User: The target is the DUF4911 domain-containing protein from Caldisericum exile.

Target sequence: MEDLNEVKKREVVRRIKMKKEWIWFVQAIFEDTHMAAITLGDSESLTFFYDKKNEDFINEYLSKIFAFLEKEDL

Starting nanobody, numbered sequentially along the chain: QVQLQESGGGLVQPGGSLRLSCAASGSLISGSVVGWYRQAPGKQREPVAISLSSGSTRYAEPVKGRFTISRDNAQNKVYLQMNSLKPEDTAVYYCWLFDLGRVPFSWGQGTQVTVSS

Co-folded model of the target and the binder:
């Protein structure tokens, strides 16, 4: 079992704003990855908790999700 | 190359039902995250329903209790059952598929749903 104190030393906490109609979508997709814990910040933000070693993956995944959500009509 | 083809859209009266289908090829939906989003004219797209790789489902608040996403892994298809339709549901509906890090977000051509008296 991983040492809880070592996990807290590596934990990153980020609050990310987004439109409220996207909150549930982003939260669900990230929970499926098991790479971050997520709580509702307010009606227009999510708070992400993740191990710093995963930060590059988290950033790339967020970028892909937001590109998908913000894509203009084809 | 992943290809998705939506069907089942049409014109329906308020309170009516439609079942959308999405046939996938070039990748298996088994193990993927699949879902539906919609876009009405002049509006931004909005996610509608998700079927997660775990088997769990999630829905946008305006459609909860009225829409049901399902999949048939054997036929490689995704469905959206839409009940109690409202004029606000009028949009082009797109299915999408995503497999974390292996298959990029892919979507189809869309199927028009029009809810009008």
């Amino acid at each position: 079992m991983e040492d809880l104190n070592e996990v807290k030393k590596r934990e990153v906490v980020r609050r990310i704003k987004m439109k409220k109609e996207w909150i549930w979508f982003v939260q669900a997709i990230f929970e499926d990855t098991h790479m971050a814990a997520i709580t509702l910040g307010d009606s227009e933000s999510l708070t992400f908790f993740y191990d710093k070693k995963n930060e590059d993956f988290i950033n790339e995944y967020l970028s892909k999700i937001f590109a998908f959500l913000e894509k203009e009509d084809l | 190359q992943v290809q998705l083809q939506e069907s089942g859209g049409g014109l329906v009266q308020p309170g009516g039902s439609l079942r959308l289908s999405c046939a996938a090829s070039g990748s298996l939906i088994s193990g993927s995250v699949v879902g539906w989003y919609r876009q009405a004219p002049g509006k931004q797209r909005e996610p509608v329903a998700i079927s997660l790789s775990s088997g769990s489902t999630r829905y946008a608040e305006p459609v909860k209790g009225r829409f049901t996403i399902s999949r048939d892994n054997a036929q490689n298809k995704v469905y959206l059952q839409m009940n109690s339709l409202k004029p606000e549901d009028t949009a082009v509906y797109y299915c999408w598929l995503f497999d974390l890090g292996r298959v990029p977000f892919s979507w189809g051509q869309g199927t028009q749903v029009t809810v009008s008296s």

Model: All structures here are models, and the effects on binding are estimates that no experiment has tested.

User: What do Ile50Phe, Ser53Asp and Ser54Thr do in the binder's CDR2?

Model: Together they are predicted to destabilize the complex, so the starting sequence remains the working design. Phe50 keeps contact with target Trp24 and Phe25 and adds Ala28 and Ile29, while Thr54 hydrogen-bonds to target Asp32. However, Asp53 replaces serine's hydrogen bond to that same aspartate with a nearby negative charge. Repulsion may outweigh the gains.

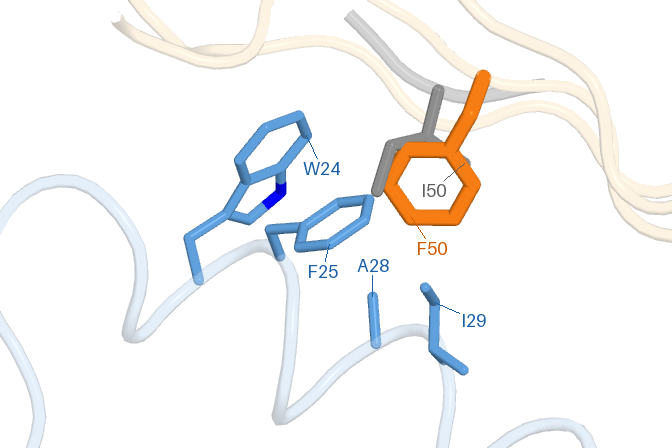
Ile50Phe is shown with the old side chain in gray, the new one in orange, and target Trp24, Phe25, Ala28 and Ile29 in blue. Dashes in these pictures mark polar contacts in a single prediction; a bond that most other predictions lack is treated as absent in the text.

User: What about Trp96Leu in CDR3?

Model: This substitution is predicted to stabilize the complex and enters the working design. Leucine touches target Phe25 and Phe68, as tryptophan does. Elsewhere, binder Ile50 reaches target Ile29 and binder Ser54 gains hydrogen bonds to target Asp32, so in this setting the smaller residue may let CDR2 settle closer.

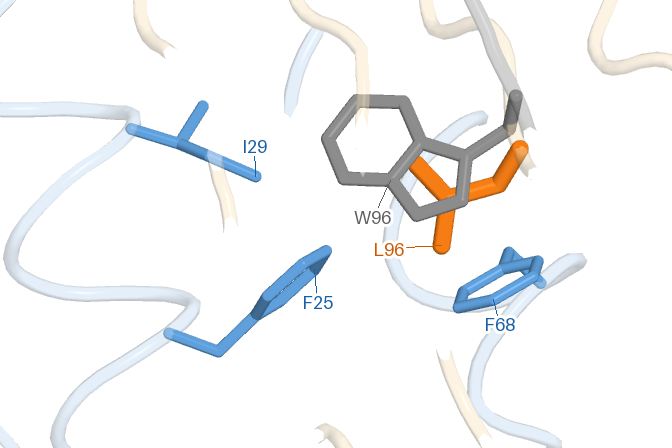
Trp96Leu is shown with target Phe25, Ile29 and Phe68.

User: And Ser56Arg, Arg58Tyr and Val103Ile?

Model: Predicted stability is essentially unchanged, and the working design stays. In CDR2, Arg56 forms a salt bridge with target Glu31. Tyr58 retains target Trp24, adds Ala28 and hydrogen-bonds to Glu31. In CDR3, Ile103 just grazes target Lys64. These extra contacts bring no evident net gain.

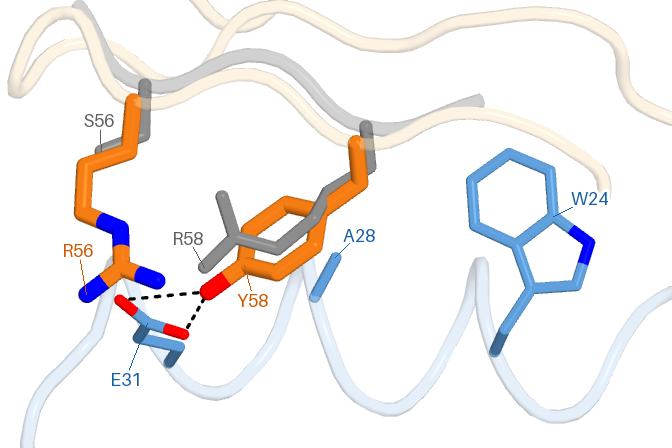
Arg58Tyr and Ser56Arg appear beside target Trp24, Ala28 and Glu31.

User: How does Leu52Asn fare in CDR2?

Model: It is predicted to destabilize the complex and is dropped. Asparagine still lies against target Ala28 and Asp32 and adds a hydrogen bond to Glu31. But the binder shifts, and its framework Tyr37 loses target Phe68. A nonpolar side chain at 52 may hold the helix more favorably than this polar bond does.

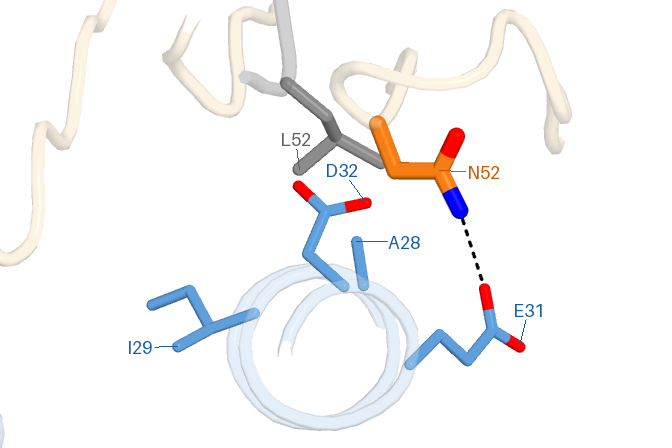
Leu52Asn is drawn with target Ala28, Ile29, Glu31 and Asp32.

User: What happens with Ser54Arg, Tyr59Ile and Phe105Val?

Model: The models predict a less stable complex, so none is kept. Arg54 trades serine's hydrogen bonds to target Asp32 for one to His34, and position 59 only brushes target Trp24 either way. In CDR3, valine loses the phenylalanine's packing against target Ile65 and Phe68, probably because it is too short. Either loss could contribute.

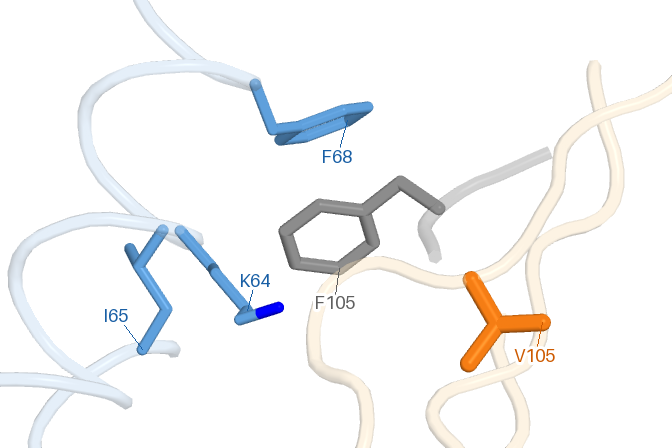
Phe105Val is shown near target Lys64, Ile65 and Phe68.

User: What follows from Leu52Phe, Ser54Leu and Leu100Ile?

Model: Strong destabilization is predicted, and the set is discarded. Beforehand, binder Leu52 touches target Ala28 and Asp32, Ser54 hydrogen-bonds to Asp32, and CDR3's Leu100 rests on target Tyr61. The variant cannot be placed reliably on the target, so its contacts offer no explanation. Crowding in CDR2 is one possibility.

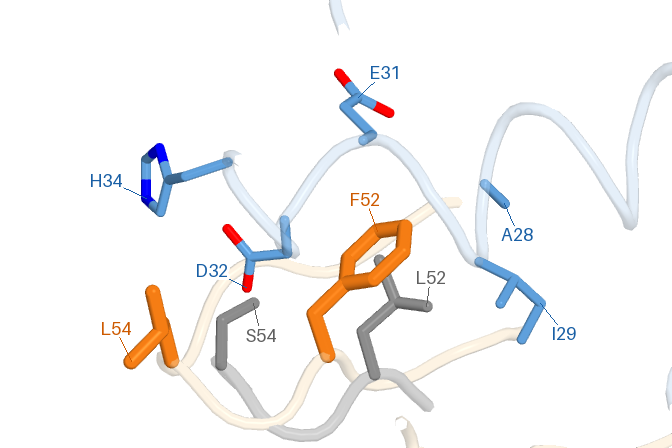
Leu52Phe and Ser54Leu appear with target Ala28, Ile29, Glu31, Asp32 and His34.

User: Suppose the step is Ser32Lys, Ser53Val and Val103Ile.

Model: These are predicted to stabilize the complex, and all three join the working design. Binder position 32, in CDR1, makes no lasting contact before or after. Val53 gives up serine's side-chain hydrogen bond to target Asp32 but keeps the backbone one. Ile103 skims target Lys64, and binder Gly101 gains a backbone hydrogen bond to that lysine. The loop may sit better, though no single substitution can be credited.

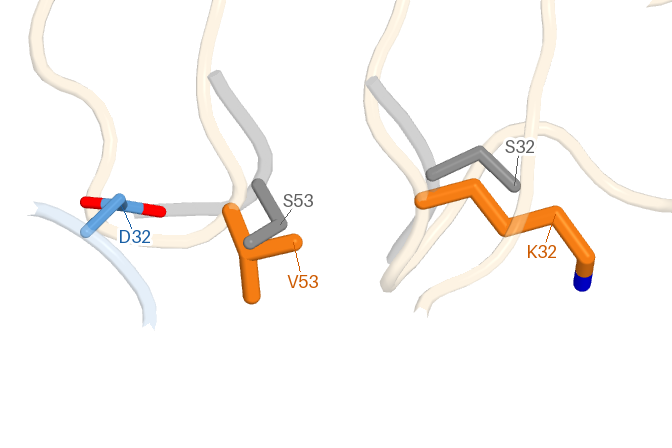
Ser53Val and Ser32Lys are shown with target Asp32.

User: What do Leu96Gln, Asp99Tyr and Gly101Leu do in CDR3?

Model: They are predicted to destabilize the complex and are left out. Gln96 keeps target Phe68 but loses Phe25, and Tyr99 loses aspartate's faint contact with target Tyr61. Leu101 adds packing on target Phe57 and Glu60, while framework Arg45 loses hydrogen bonds. Placing a polar amide beside two aromatic rings is a plausible cost.

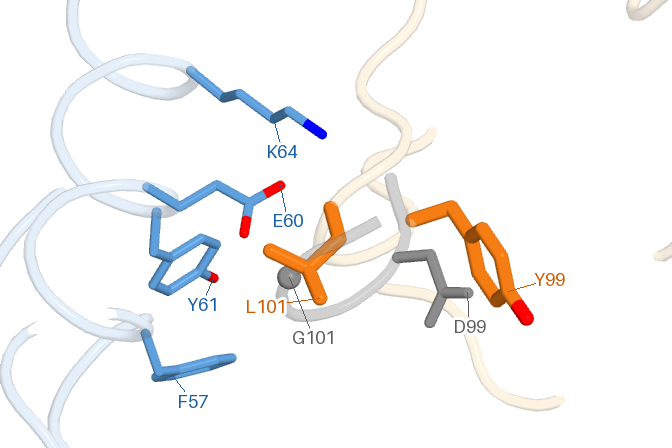
Gly101Leu and Asp99Tyr are drawn with target Phe57, Glu60, Tyr61 and Lys64.

User: How about Ser54Arg, Leu100Lys and Pro104Leu?

Model: Predicted stability falls, so the working design stands. Lys100 forms a salt bridge with target Asp32 and keeps Tyr61 but loses Thr33. In CDR3, Leu104 loses proline's light touch on target Lys64. Arg54 finds no steady partner, and binder positions 53 and 54 both lose their hydrogen bonds to Asp32. The salt bridge may not repay those losses.

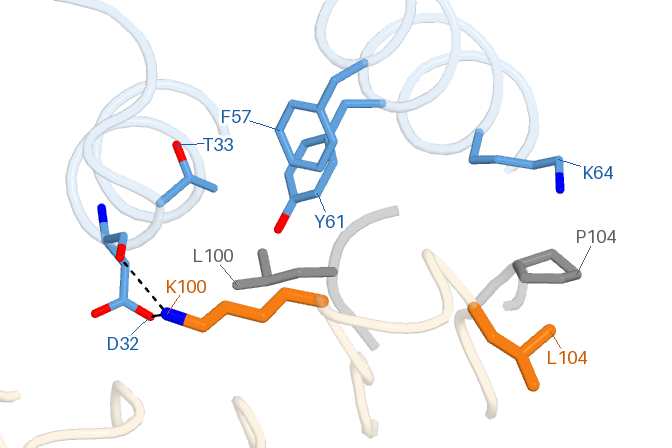
Leu100Lys and Pro104Leu appear with target Asp32, Thr33, Phe57, Tyr61 and Lys64.

User: What if Leu96Trp is made alone?

Model: This reversal is predicted to destabilize the complex sharply, and leucine stays. Both residues contact target Phe25 and Phe68. With tryptophan, however, binder Tyr37 and Arg45 lose target Trp22, and binder Phe98 loses target Ile29. In this sequence, the larger ring seems to unsettle its neighbors without gaining a partner.

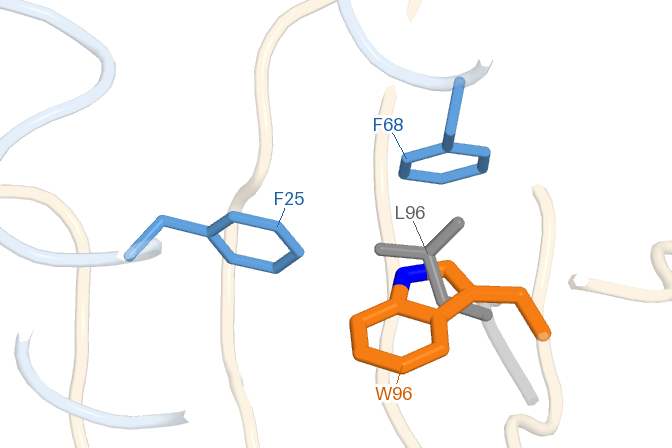
Leu96Trp is shown with target Phe25 and Phe68.

User: And Val53Met, Phe98Met and Pro104Asp?

Model: The complex is predicted to be about as stable as before, so they are not adopted. Met53 keeps the backbone bond to target Asp32 and adds packing there. In CDR3, Met98 keeps target Ile29 but swaps Tyr61 for Phe25, and Asp104 has no steady contact. The framework gains bonds to target Lys71 and Asp73 while losing Lys19 and Trp22, apparently an even trade.

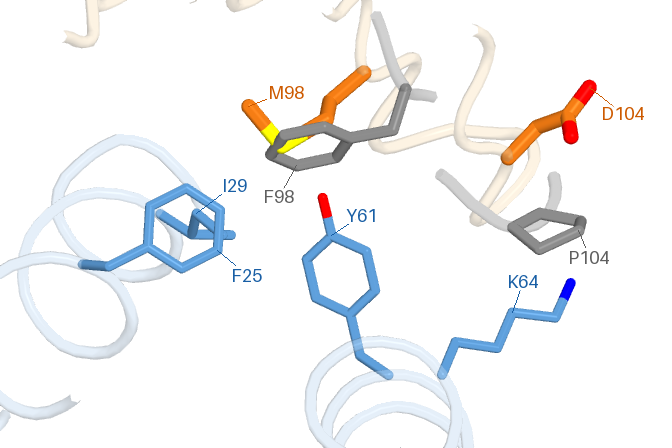
Phe98Met and Pro104Asp are drawn with target Phe25, Ile29, Tyr61 and Lys64.

User: What comes of Arg58Tyr, Leu96Trp and Gly101Arg?

Model: The combination is predicted to destabilize the complex and is set aside. Tyr58 keeps target Trp24 and Ala28 and adds a hydrogen bond to Glu31. Trp96 touches the same two target phenylalanines as leucine. Arg101 loses glycine's backbone bond to target Lys64, and framework contacts with target Trp22 disappear, which together may outweigh the tyrosine's new bond.

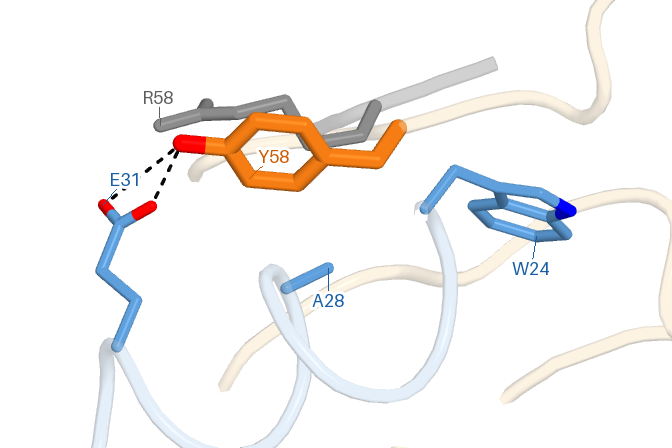
Arg58Tyr appears beside target Trp24, Ala28 and Glu31.

User: What about Leu96Trp, Gly101Arg and Pro104Glu?

Model: This trio is predicted to stabilize the complex and becomes part of the working design. The binder shifts, and Trp96 now reaches target Ile29 as well as Phe25 and Phe68. The framework gives up target Trp22 contacts but hydrogen-bonds to the backbone of target Lys71 and Asp73. Neither Arg101 nor Glu104 holds a steady contact, so any effect of theirs is probably indirect. The previous step shares two of these substitutions, suggesting that their value depends on the residues at 58 and 104.

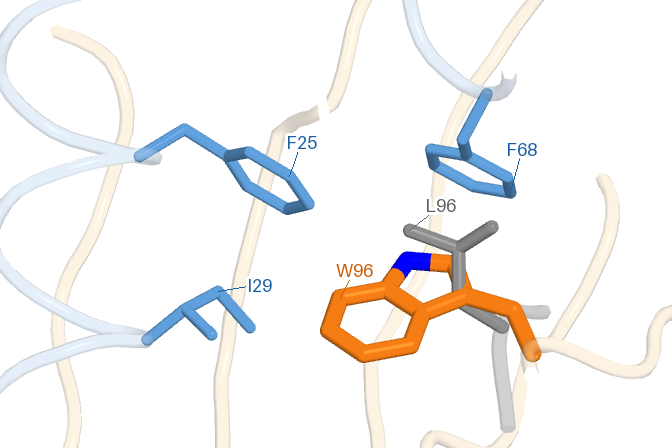
Leu96Trp is shown with target Phe25, Ile29 and Phe68.

User: How do Val53Pro, Leu100Asp and Ile103Asn fare?

Model: A destabilized complex is predicted, and they are not carried forward. Pro53, lacking an amide hydrogen, loses the backbone bond to target Asp32. Asp100 loses leucine's contacts with target Asp32 and Tyr61, perhaps through charge repulsion. Asn103 hydrogen-bonds to target Glu60 but gives up isoleucine's hold on Tyr61 and Lys64.

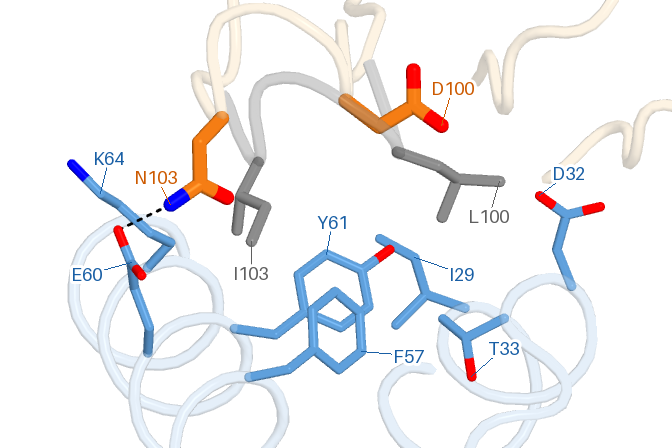
Ile103Asn and Leu100Asp are drawn with target Asp32, Glu60, Tyr61, Lys64 and nearby residues.

User: What do Ile50Asp, Leu52Val and Phe105Leu do?

Model: They are predicted to destabilize the complex severely, so the working design is retained. Asp50 hydrogen-bonds to target Trp24 but loses Phe25, while Val52 keeps leucine's partners. Leu105 retains only target Phe25, losing Lys64, Ile65 and Phe68, and the binder changes position. Weakening two parts of the hydrophobic interface at once is a likely explanation.

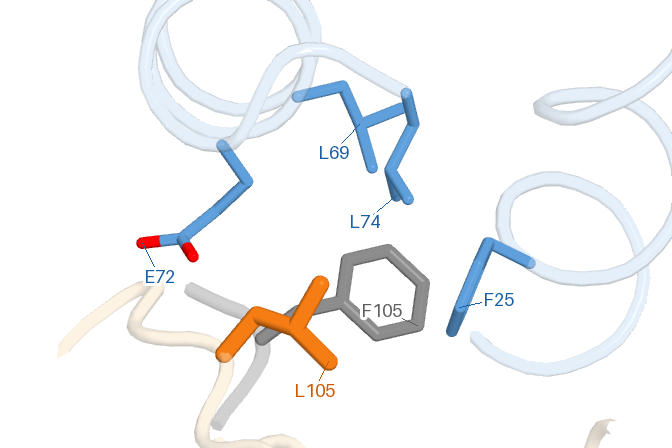
Phe105Leu is shown with target Phe25, Leu69, Glu72 and Leu74, the old binder laid onto the new pose.

User: And Ile50Val, Leu100Lys and Ile103Leu?

Model: These too are predicted to destabilize the complex and are not kept. Val50 preserves contact with target Trp24 and Phe25. Lys100 bonds to the backbone of target Asp32 but loses the bond to Tyr61, and Leu103 gains target Phe57 while losing Lys64. CDR3 thus gives up two backbone hydrogen bonds, which may loosen it.

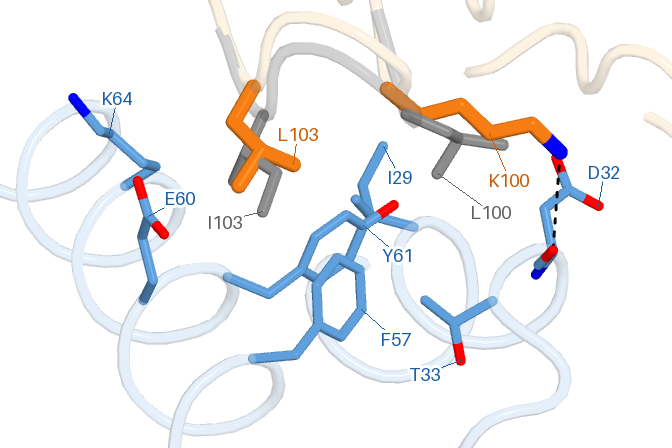
Ile103Leu and Leu100Lys appear with target Asp32, Phe57, Tyr61, Lys64 and nearby residues.

User: What happens with Val53Asp, Arg58Asn and Leu100Val?

Model: The prediction is destabilization, leaving the working design as it is. Asp53 loses the backbone bond to target Asp32, again pairing like charges. Asn58 still touches target Trp24 and Ala28 but lacks arginine's salt bridge to Glu31. The shorter Val100 hardly reaches target Asp32 or Tyr61. All three could contribute.

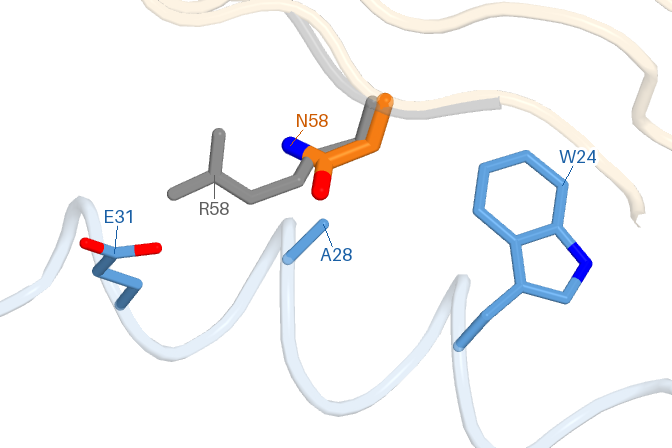
Arg58Asn is drawn with target Trp24, Ala28 and Glu31.

User: What does Ser56Arg do by itself?

Model: It is predicted to leave stability about the same and is not adopted. Serine has no steady contact, whereas arginine forms a salt bridge with target Glu31. The bridge may add little because water competes for surface charges, and binder Arg58 already pairs with that glutamate in the working design.

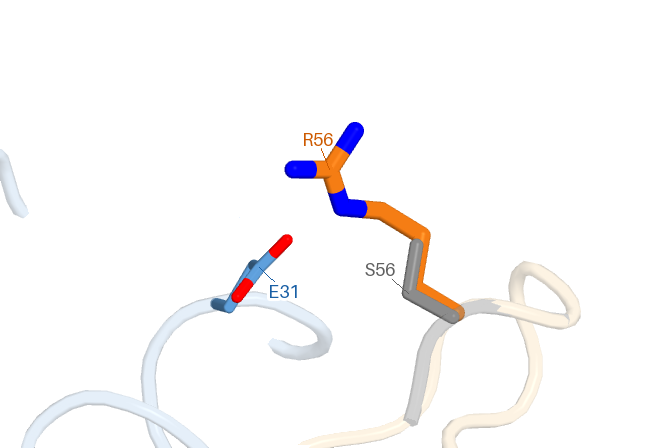
Ser56Arg is shown beside target Glu31.

User: Which design is best overall, and what does this target want from a binder?

Model: The best is the working design, predicted to form a far more stable complex than the start. It carries Ser32Lys, Ser53Val, Gly101Arg, Val103Ile and Pro104Glu, with Trp96 restored.

Its sequence is: QVQLQESGGGLVQPGGSLRLSCAASGSLISGKVVGWYRQAPGKQREPVAISLVSGSTRYAEPVKGRFTISRDNAQNKVYLQMNSLKPEDTAVYYCWLFDLRRIEFSWGQGTQVTVSS

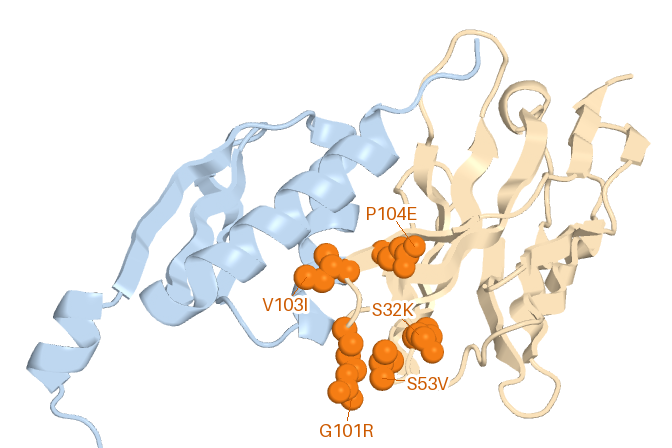
The whole final complex shows the target in pale blue, the binder in pale orange, and side chains that differ from the start as orange spheres.

The predictions favor hydrophobic coverage of the target's helices. Binder Pro47 and Ile50 cover target Trp24 and Phe25, while Trp96, Phe98 and Phe105 between them meet target Phe25, Ile29, Tyr61, Ile65 and Phe68. Position 105 appears to need a large ring. Position 96 suits leucine or tryptophan, depending on the surrounding sequence.

Near target Glu31 and Asp32, the models favor leucine at binder 52, a residue at 53 that keeps its backbone hydrogen bond, and a long partner for Glu31 such as Arg58. Binder Leu100 and Ile103 combine packing with backbone bonds to target Tyr61 and Lys64. The framework contributes too, with Tyr37 and Trp107 on target Phe68, and Gln39, Gly42, Lys43 and Arg45 bonding to the target's backbone at Lys71 or Asp73.

The predictions argue against acidic residues facing target Asp32, polar replacements at hydrophobic contacts, and smaller residues at binder 105, although most of that evidence comes from combined substitutions. An added salt bridge or hydrogen bond does not by itself ensure better predicted binding.